A binder for this site on the HigA2-like helix-turn-helix domain-containing protein faces mixed chemistry. A helix and neighbouring strands present small nonpolar patches and backbone groups among long, positively charged lysines and arginines, and any polar group that the binder covers needs a replacement for the water it loses.

Target sequence: MASAVKKLKCGTSMERALNKRAADKVCDGVKKRLRNAIVAEIADKGYTNSEVCSMTCVPSSRVRELKEKQGDGFQLETLLRMAITLKLDVEMVAFWNHDVIKARVKIS

Starting nanobody (VHH): EVQLVESGGGLVQPGGSLRLSCAASGRTYNVDAMAWYRQAPGKGRELVAGITGGGSTNYADSVKGRFTISRDNAKNTLYLQMNSLRPEDTAVYYCAASSWIGDDPEIFAEEEMDYWGQGTLVTVSS

In silico complex, binder last:
Amino acid sequence: MASAVKKLKCGTSMERALNKRAADKVCDGVKKRLRNAIVAEIADKGYTNSEVCSMTCVPSSRVRELKEKQGDGFQLETLLRMAITLKLDVEMVAFWNHDVIKARVKIS
Amino acid sequence: EVQLVESGGGLVQPGGSLRLSCAASGRTYNVDAMAWYRQAPGKGRELVAGITGGGSTNYADSVKGRFTISRDNAKNTLYLQMNSLRPEDTAVYYCAASSWIGDDPEIFAEEEMDYWGQGTLVTVSS
């Protein structure tokens, strides 16, 4: 059963737009939560931008941008990698419940 | 962990106003939606007002136009401005928060709230 992939038919133009908007909101929320957790961890541990650079392989100038929120162009993959290399535990869930997407990210 | 602490409850006369505050601490980056619930003596706990991480609000019909929910994300604080108070507003008011992301009103279901405060008593009496 799990090996069979049901062919999905493409929804209407409106359905596709609504689904994309819902997914984009989830992705933006996940990025925001990852960024906030990374900034909080840096502050809690008292890491300098140079120390963060050494741990995450993200340039010190980019670390400064993350803290000031001026570099909102961080990709989700980069934020997740930063969280992992800072030794944060990340739990992520996303699924549809009827017509509503539910998502949760817990970081510790 | 996330801790929620309410303040601002007290005794007030009908028609009066109170402002409740709820301070969140700990891993507050895990919090998205926040809400106020209340429980009157002998009754179940009910949603009063909720606010999503995106700022969308939801109010119980009984408080619409009288109560305003707001939050200050920089201070990790949730507020409830209660105006035109009535004796039926007498209750213990609870702050609650959820880690679920989104603007769907279903996130304000009581069972979806991950974190709860201990409550603050509001008494409206002449």
């Amino acid at each position: 059963m799990a090996s069979a992939v049901k062919k999905l038919k493409c929804g209407t133009s409106m359905e596709r737009a609504l689904n994309k908007r819902a997914a984009d909101k989830v992705c933006d929320g996940v990025k925001k939560r990852l960024r906030n957790a990374i900034v909080a961890e840096i502050a809690d541990k008292g890491y300098t931008n140079s120390e963060v650079c050494s741990m995450t392989c993200v340039p010190s100038s980019r670390v400064r941008e993350l803290k000031e929120k001026q570099g909102d162009g961080f990709q989700l993959e980069t934020l997740l990698r930063m969280a992992i290399t800072l030794k944060l535990d990340v739990e992520m869930v996303a699924f549809w419940n009827h017509d509503v997407i539910k998502a949760r990210v817990k970081i510790s | 962990e996330v801790q929620l602490v309410e303040s601002g409850g007290g005794l007030v006369q009908p028609g009066g106003s109170l402002r409740l505050s709820c301070a969140a601490s700990g891993r507050t980056y895990n919090v998205d939606a926040m809400a106020w619930y209340r429980q009157a003596p002998g009754k179940g706990r009910e949603l009063v007002a909720g606010i999503t991480g995106g700022g969308s609000t939801n109010y119980a019909d009984s408080v619409k136009g009288r109560f305003t929910i707001s939050r200050d994300n920089a201070k990790n604080t949730l507020y409830l401005q209660m105006n035109s108070l009535r004796p039926e507003d007498t209750a213990v008011y609870y702050c609650a928060a959820s880690s679920w992301i989104g603007d769907d009103p279903e996130i304000f279901a009581e069972e979806e709230m991950d974190y709860w405060g201990q409550g603050t008593l509001v008494t409206v009496s002449s």

All structures and binding outcomes here are computed, and none is measured. Numbering is sequential along each chain, not by an antibody scheme. Each mutant is made from, and compared with, the working design, the best so far.

What happens when CDR1 takes tyrosine 29 to asparagine and asparagine 30 to methionine? Tyr29 lies against target Asn36, Ala37, Ala40 and Ile107, while Asn30 touches target Lys106 and hydrogen-bonds to the Ile107 backbone. Both backbones bond to target Arg33. Predicted binding is far weaker, and the binder cannot be placed reliably. Either substitution could be responsible.

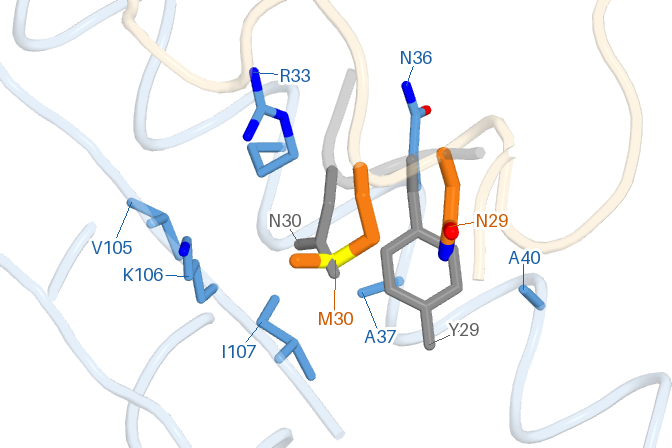
Tyrosine 29 to asparagine and asparagine 30 to methionine near target Arg33 and Ile107, with old side chains gray, new ones orange and target residues blue. Dashes in these pictures mark polar contacts in a single prediction; a bond that most other predictions lack is treated as absent in the text.

Does asparagine 58 to tyrosine matter? This CDR2 residue has no lasting contact with the target. Predicted affinity is essentially unchanged. The tyrosine finds no partner either, probably because it lies outside the interface, and is not kept.

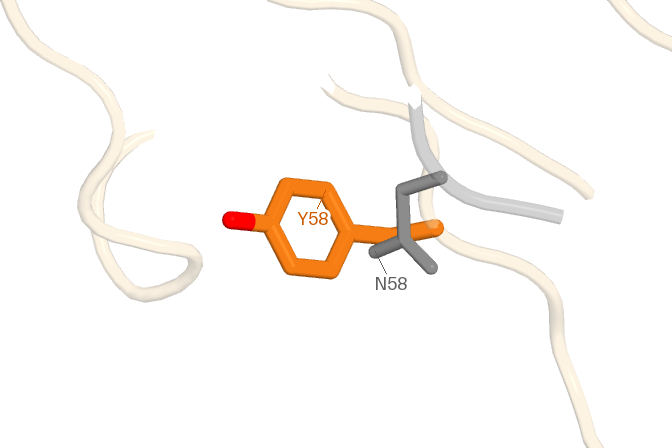
Asparagine 58 to tyrosine, with no target residue close enough to draw.

How does asparagine 30 to tryptophan fare? Asn30 bonds to target Arg33 and the Ile107 backbone, beside Lys106. The substitution is predicted to weaken binding greatly, leaving no dependable pose. A bulky ring system probably cannot fit where the small amide meets the target backbone.

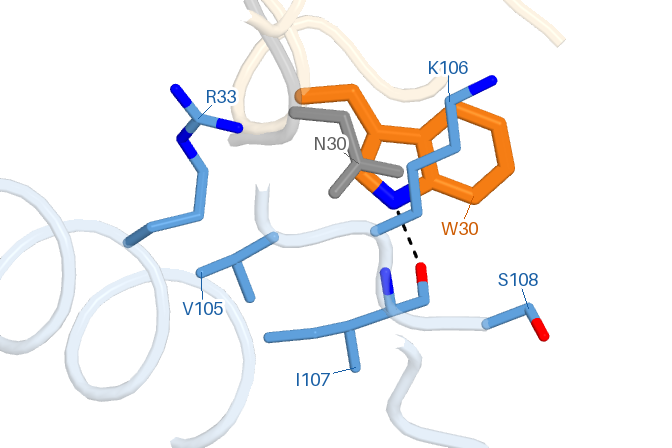
Asparagine 30 to tryptophan near target Arg33, Lys106 and Ile107.

What about asparagine 30 to alanine with serine 99 to glutamate? Asn30 holds the target's Ile107 backbone, and Ser99 in CDR3 touches target Arg104 and Lys106 while its backbone bonds to Arg33. Predicted affinity is much lower, and the complex is uncertain. Alanine has no amide to offer, and glutamate may be too large despite the nearby positive charges, but the effects cannot be separated.

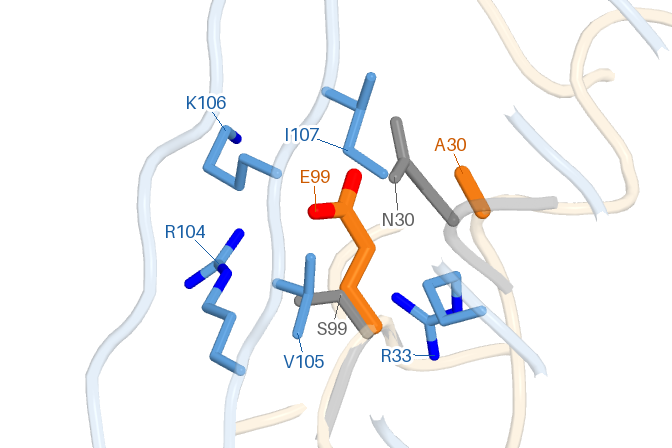
Asparagine 30 to alanine and serine 99 to glutamate near target Arg33, Arg104 and Ile107.

What does tryptophan 100 to isoleucine do? This CDR3 tryptophan covers target Phe95, Lys102, Ala103 and Arg104. Predicted binding is stronger, and the mutant becomes the working design. Ile100 touches only Lys102 and Arg104, but binder Ser99 now pairs backbone to backbone with target Val105, and binder Tyr29 bonds to the target's Ile107 backbone. Binder Glu112 moves its salt bridge from Lys102 to Arg104. The smaller, strand-favoring side chain may let the loop settle along the target strand.

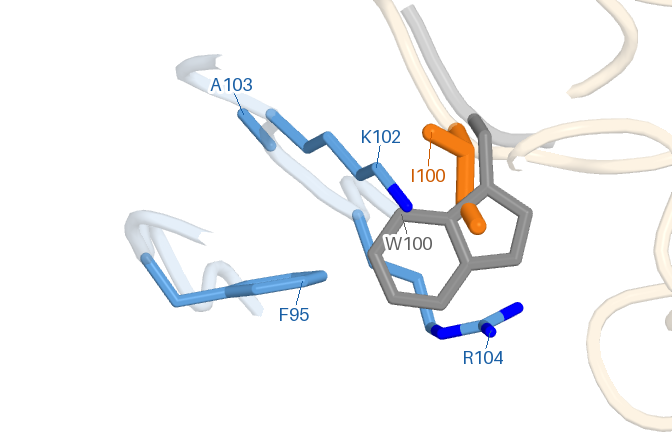
Tryptophan 100 to isoleucine near target Phe95, Lys102 and Arg104.

What follows from tyrosine 115 to lysine? This CDR3 tyrosine only grazes target Lys106. Predicted affinity is far lower. Lys115 makes no stable contact, binder Asp114 stops resting against Lys106, and binder Tyr29 loses its bond to target Ile107. Repulsion from Lys106 is plausible, as is the loss of a ring that supports the loop.

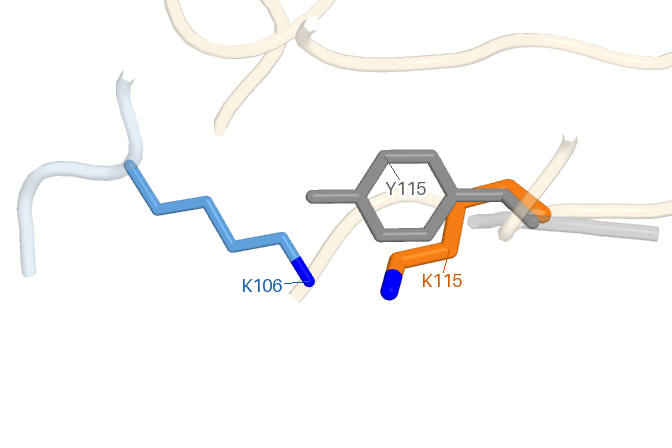
Tyrosine 115 to lysine near target Lys106.

How do isoleucine 100 to tryptophan and glutamate 106 to arginine act together? Ile100 touches target Lys102 and Arg104, and Glu106 in CDR3 brushes target Asn97, His98 and Lys102. The pair is predicted to weaken binding. Binder Arg106 meets target Val100 and the tryptophan regains its old contacts, but the bonds that came with Ile100 vanish. This reversal suggests that tryptophan carries the cost.

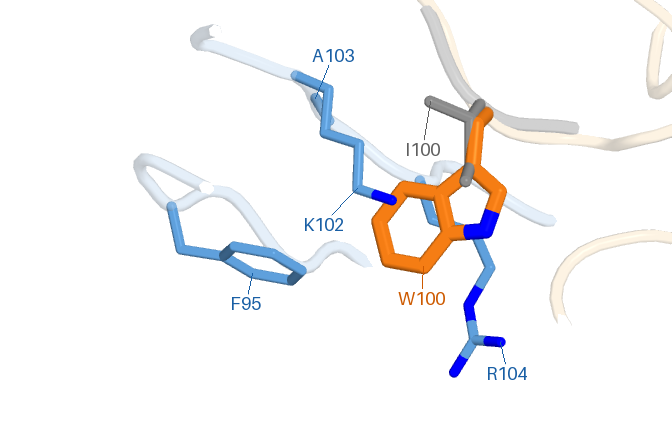
Isoleucine 100 to tryptophan near target Phe95, Lys102 and Arg104.

What if glutamate 106 to arginine comes with glutamate 112 to proline? Glu106 has only its glancing contacts, whereas Glu112 holds target Arg104 by a salt bridge and a backbone hydrogen bond. Predicted affinity is higher, and both substitutions enter the working design. The new residues scarcely reach the target, but binder Glu110 now bonds to target His98, and binder Glu111 meets target Phe95 and bonds to Asn97. Proline may shape CDR3 to present these neighbours, although its contribution is not isolated.

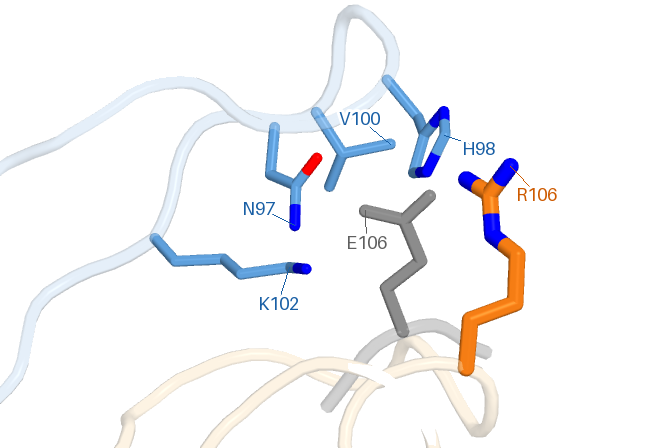
Glutamate 106 to arginine near target Asn97, His98 and Val100.

What comes of glycine 53 to aspartate with proline 112 to aspartate? Gly53 in CDR2 has no regular partner, and Pro112 skims target Arg104. Predicted binding is about the same, so neither is kept. Asp53 forms a salt bridge with target Lys32, and Asp112 with target Lys102. These gains may be offset as binder Asp32 loses its bridge to target Arg33 and CDR3 gives up contacts with target His98 and Phe95.

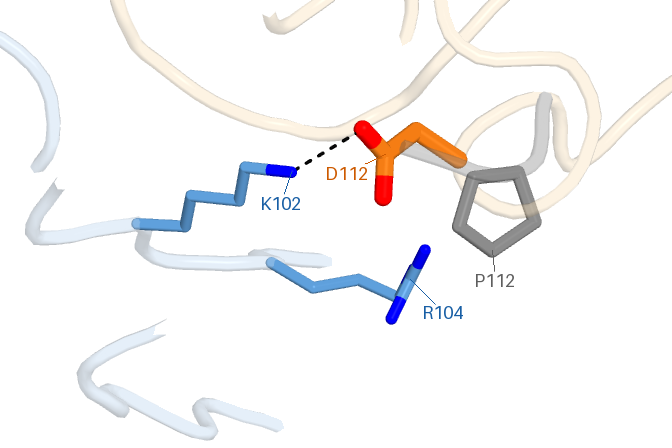
Proline 112 to aspartate near target Lys102 and Arg104, with the old binder laid onto the new pose.

How does the design respond to aspartate 114 to tyrosine? This CDR3 aspartate forms salt bridges with target Arg104 and Lys106. Predicted binding is much weaker. Tyr114 still touches and hydrogen-bonds to Lys106, but a neutral hydroxyl is probably a poor replacement for a carboxylate between positive charges.

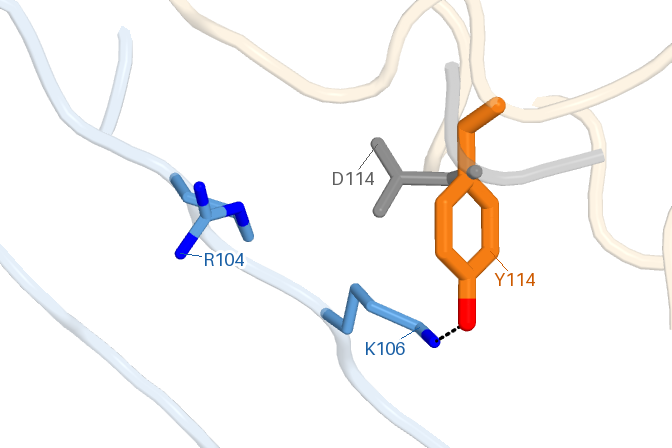
Aspartate 114 to tyrosine near target Arg104 and Lys106.

What is the effect of aspartate 32 to glutamine with isoleucine 101 to valine? Asp32 in CDR1 forms a salt bridge with target Arg33. Ile101 in CDR3 nestles against target Gly29, Val30, Arg33 and Val105, and pairs with the Ala103 backbone. The substitutions are predicted to strengthen binding, and both are carried forward. Gln32 hydrogen-bonds to Arg33, while Val101 keeps the backbone pairing and trades packing against Val30 for Ala103. Binder Tyr29 also bonds to target Ile107 again. A closer fit is plausible, but neither substitution can be credited alone.

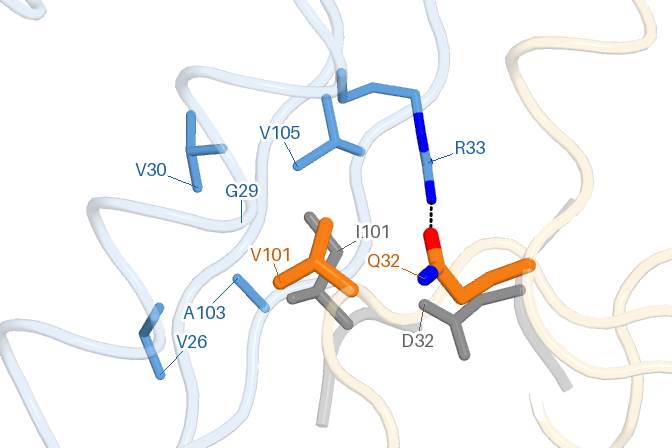
Aspartate 32 to glutamine and isoleucine 101 to valine near target Gly29, Arg33 and Ala103.

Does serine 99 to tyrosine make a difference? Ser99 touches target Lys106, and its backbone bonds to Arg33 and Val105. Predicted affinity is sharply lower. Tyr99 keeps those bonds and touches more of the strand, but binder Val101, Glu111 and Asp114 lose packing against target Arg33, Asn97 and Arg104, respectively. The ring may wedge the surfaces apart.

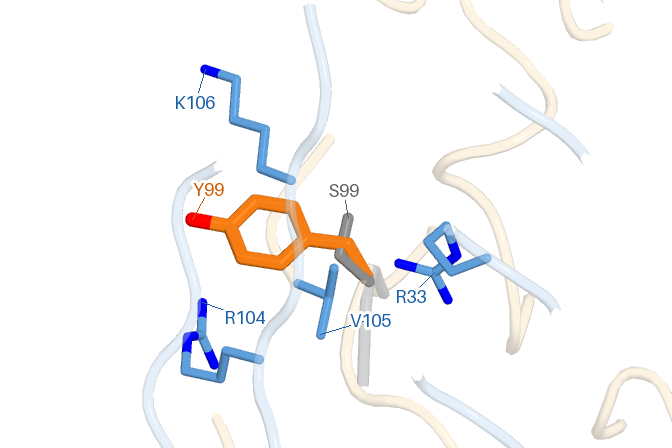
Serine 99 to tyrosine near target Arg104, Val105 and Lys106.

What about arginine 27 to leucine with glutamate 111 to proline? Arg27 in CDR1 rests on target Ser108. Glu111 lies against target Phe95, bonds to Asn97 and forms a salt bridge with Lys102. This mutant's predicted binding is far weaker. Leu27 still reaches Ser108, but Pro111 retains only Phe95, and binder Glu110 also loses its bridge to Lys102. These polar losses seem the likelier cause, though leucine may contribute.

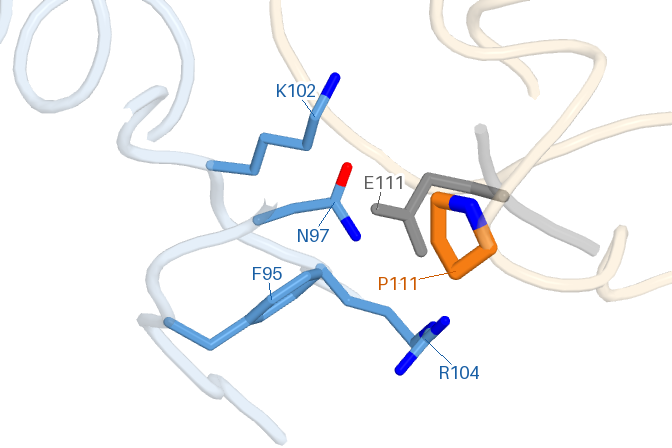
Glutamate 111 to proline near target Phe95, Asn97 and Lys102.

How does proline 112 to glutamate combine with aspartate 114 to tyrosine? Pro112 lightly touches target Arg104, and Asp114 pairs with the charges of Arg104 and Lys106. Predicted affinity is much lower, with no trustworthy pose. Restoring a nearby acid apparently cannot make up for replacing Asp114.

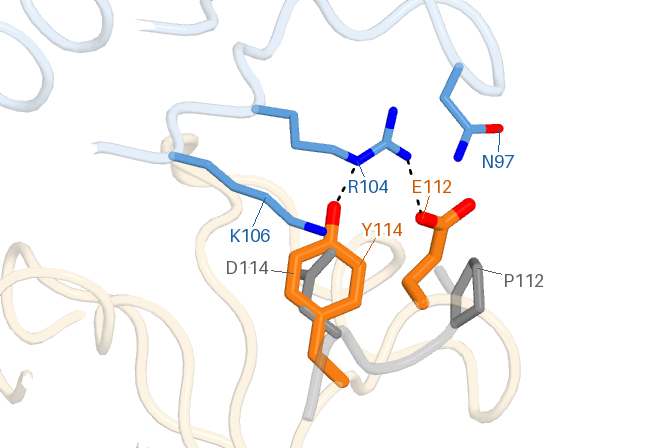
Proline 112 to glutamate and aspartate 114 to tyrosine near target Arg104 and Lys106.

What does arginine 27 to glutamine change? Arg27 leans on the target's terminal Ser108. Predicted affinity stays roughly level, and the working design keeps arginine. Gln27 makes the same contact, suggesting that positive charge is dispensable here.

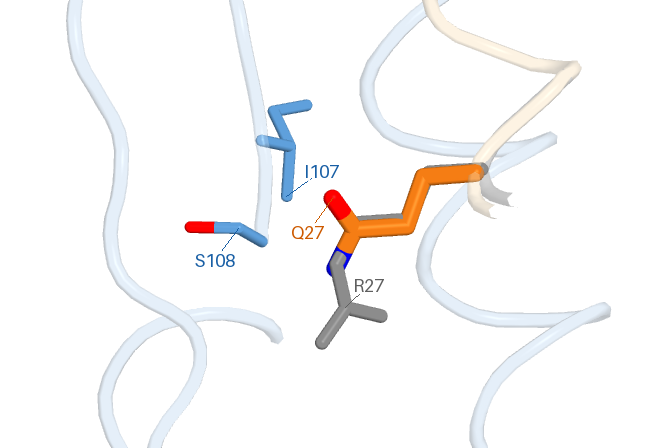
Arginine 27 to glutamine near target Ile107 and Ser108.

What happens with tyrosine 29 to phenylalanine and valine 101 to isoleucine? Tyr29 lies along the target helix and bonds to the Ile107 backbone, while Val101 touches target Gly29, Arg33, Ala103 and Val105. Predicted binding is weaker. Phe29 loses the Ile107 bond and contact with target Asn36, and Ile101 adds target Val30. The missing hydroxyl, the extra bulk or both could explain the result.

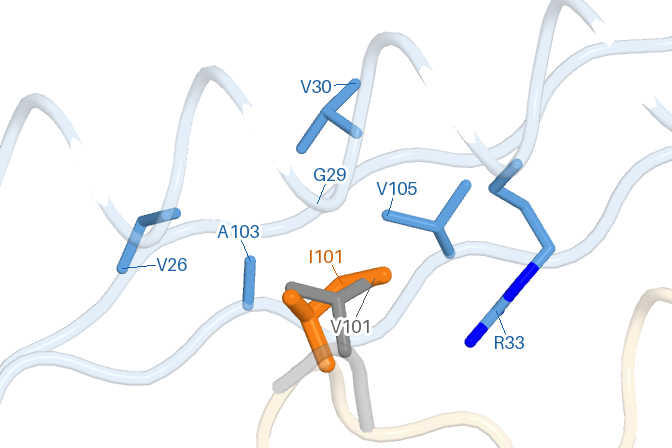
Valine 101 to isoleucine near target Gly29, Val30 and Ala103.

How does tyrosine 115 to phenylalanine compare? Tyr115 just reaches target Lys106. There is little change in predicted binding, and tyrosine stays. Phe115 sits against Lys106, so the hydroxyl appears unnecessary. The earlier lysine more likely suffered from its charge or lack of a ring.

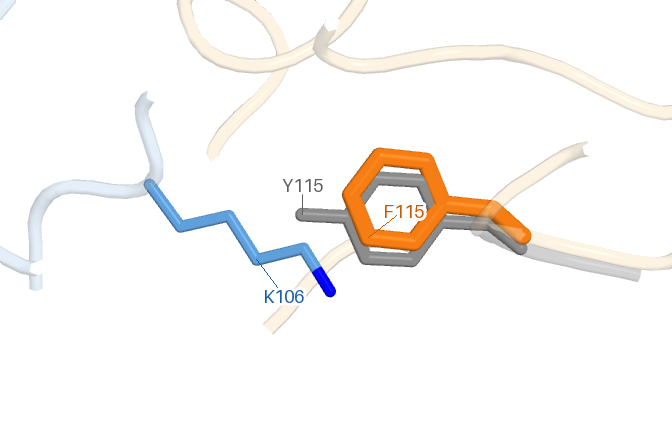
Tyrosine 115 to phenylalanine near target Lys106.

What results from asparagine 30 to tyrosine with aspartate 114 to glutamine? Asn30 touches target Lys106 and bonds to the Ile107 backbone, and Asp114 bridges target Arg104 and Lys106. The pair is predicted to weaken binding severely, and no reliable complex emerges. Crowding at position 30 and lost charge at 114 would both fit earlier mutants.

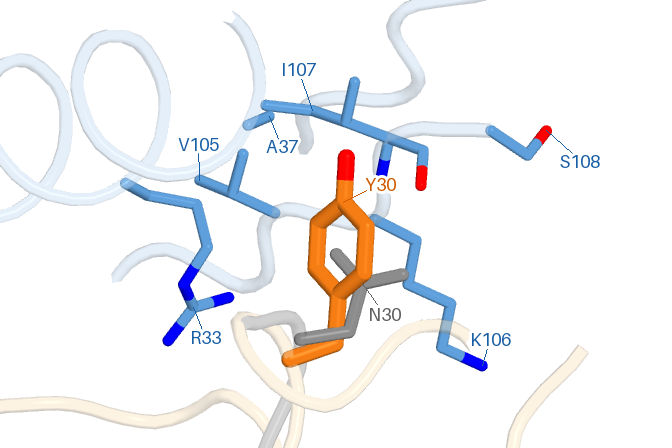
Asparagine 30 to tyrosine near target Lys106 and Ile107, with the mutant laid onto the earlier design's pose.

The best design overall carries aspartate 32 to glutamine, tryptophan 100 to isoleucine, isoleucine 101 to valine, glutamate 106 to arginine and glutamate 112 to proline. Its predicted affinity is far higher than the starting nanobody's, and its interface is modelled with confidence.

Final sequence: EVQLVESGGGLVQPGGSLRLSCAASGRTYNVQAMAWYRQAPGKGRELVAGITGGGSTNYADSVKGRFTISRDNAKNTLYLQMNSLRPEDTAVYYCAASSIVGDDPRIFAEEPMDYWGQGTLVTVSS

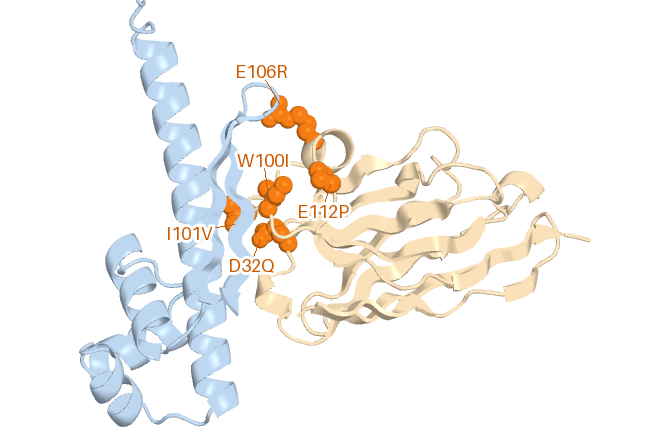
The final complex, with the target pale blue, the binder pale orange and side chains that differ from the start as orange spheres.

The predictions favor a binder whose CDR3 pairs with the target backbone at Ala103 and Val105, using a small serine at 99 and compact, branched side chains at 100 and 101. They also favor acids facing the strand's positive charges: binder Glu110 and Glu111 at target Lys102, and especially binder Asp114 at target Arg104 and Lys106. In CDR1, they favor Tyr29 against the helix and the small amide of Asn30, both bonding to the target's Ile107 backbone. Binder Gln32 with Val101, and Arg106 with Pro112, are supported only as pairs.

Binder position 27 tolerates glutamine, 58 tyrosine and 115 phenylalanine. The predictions argue against bulky rings at 30, 99 and 100, lysine at 115, and giving up the acid at 114 or, less certainly, at 111.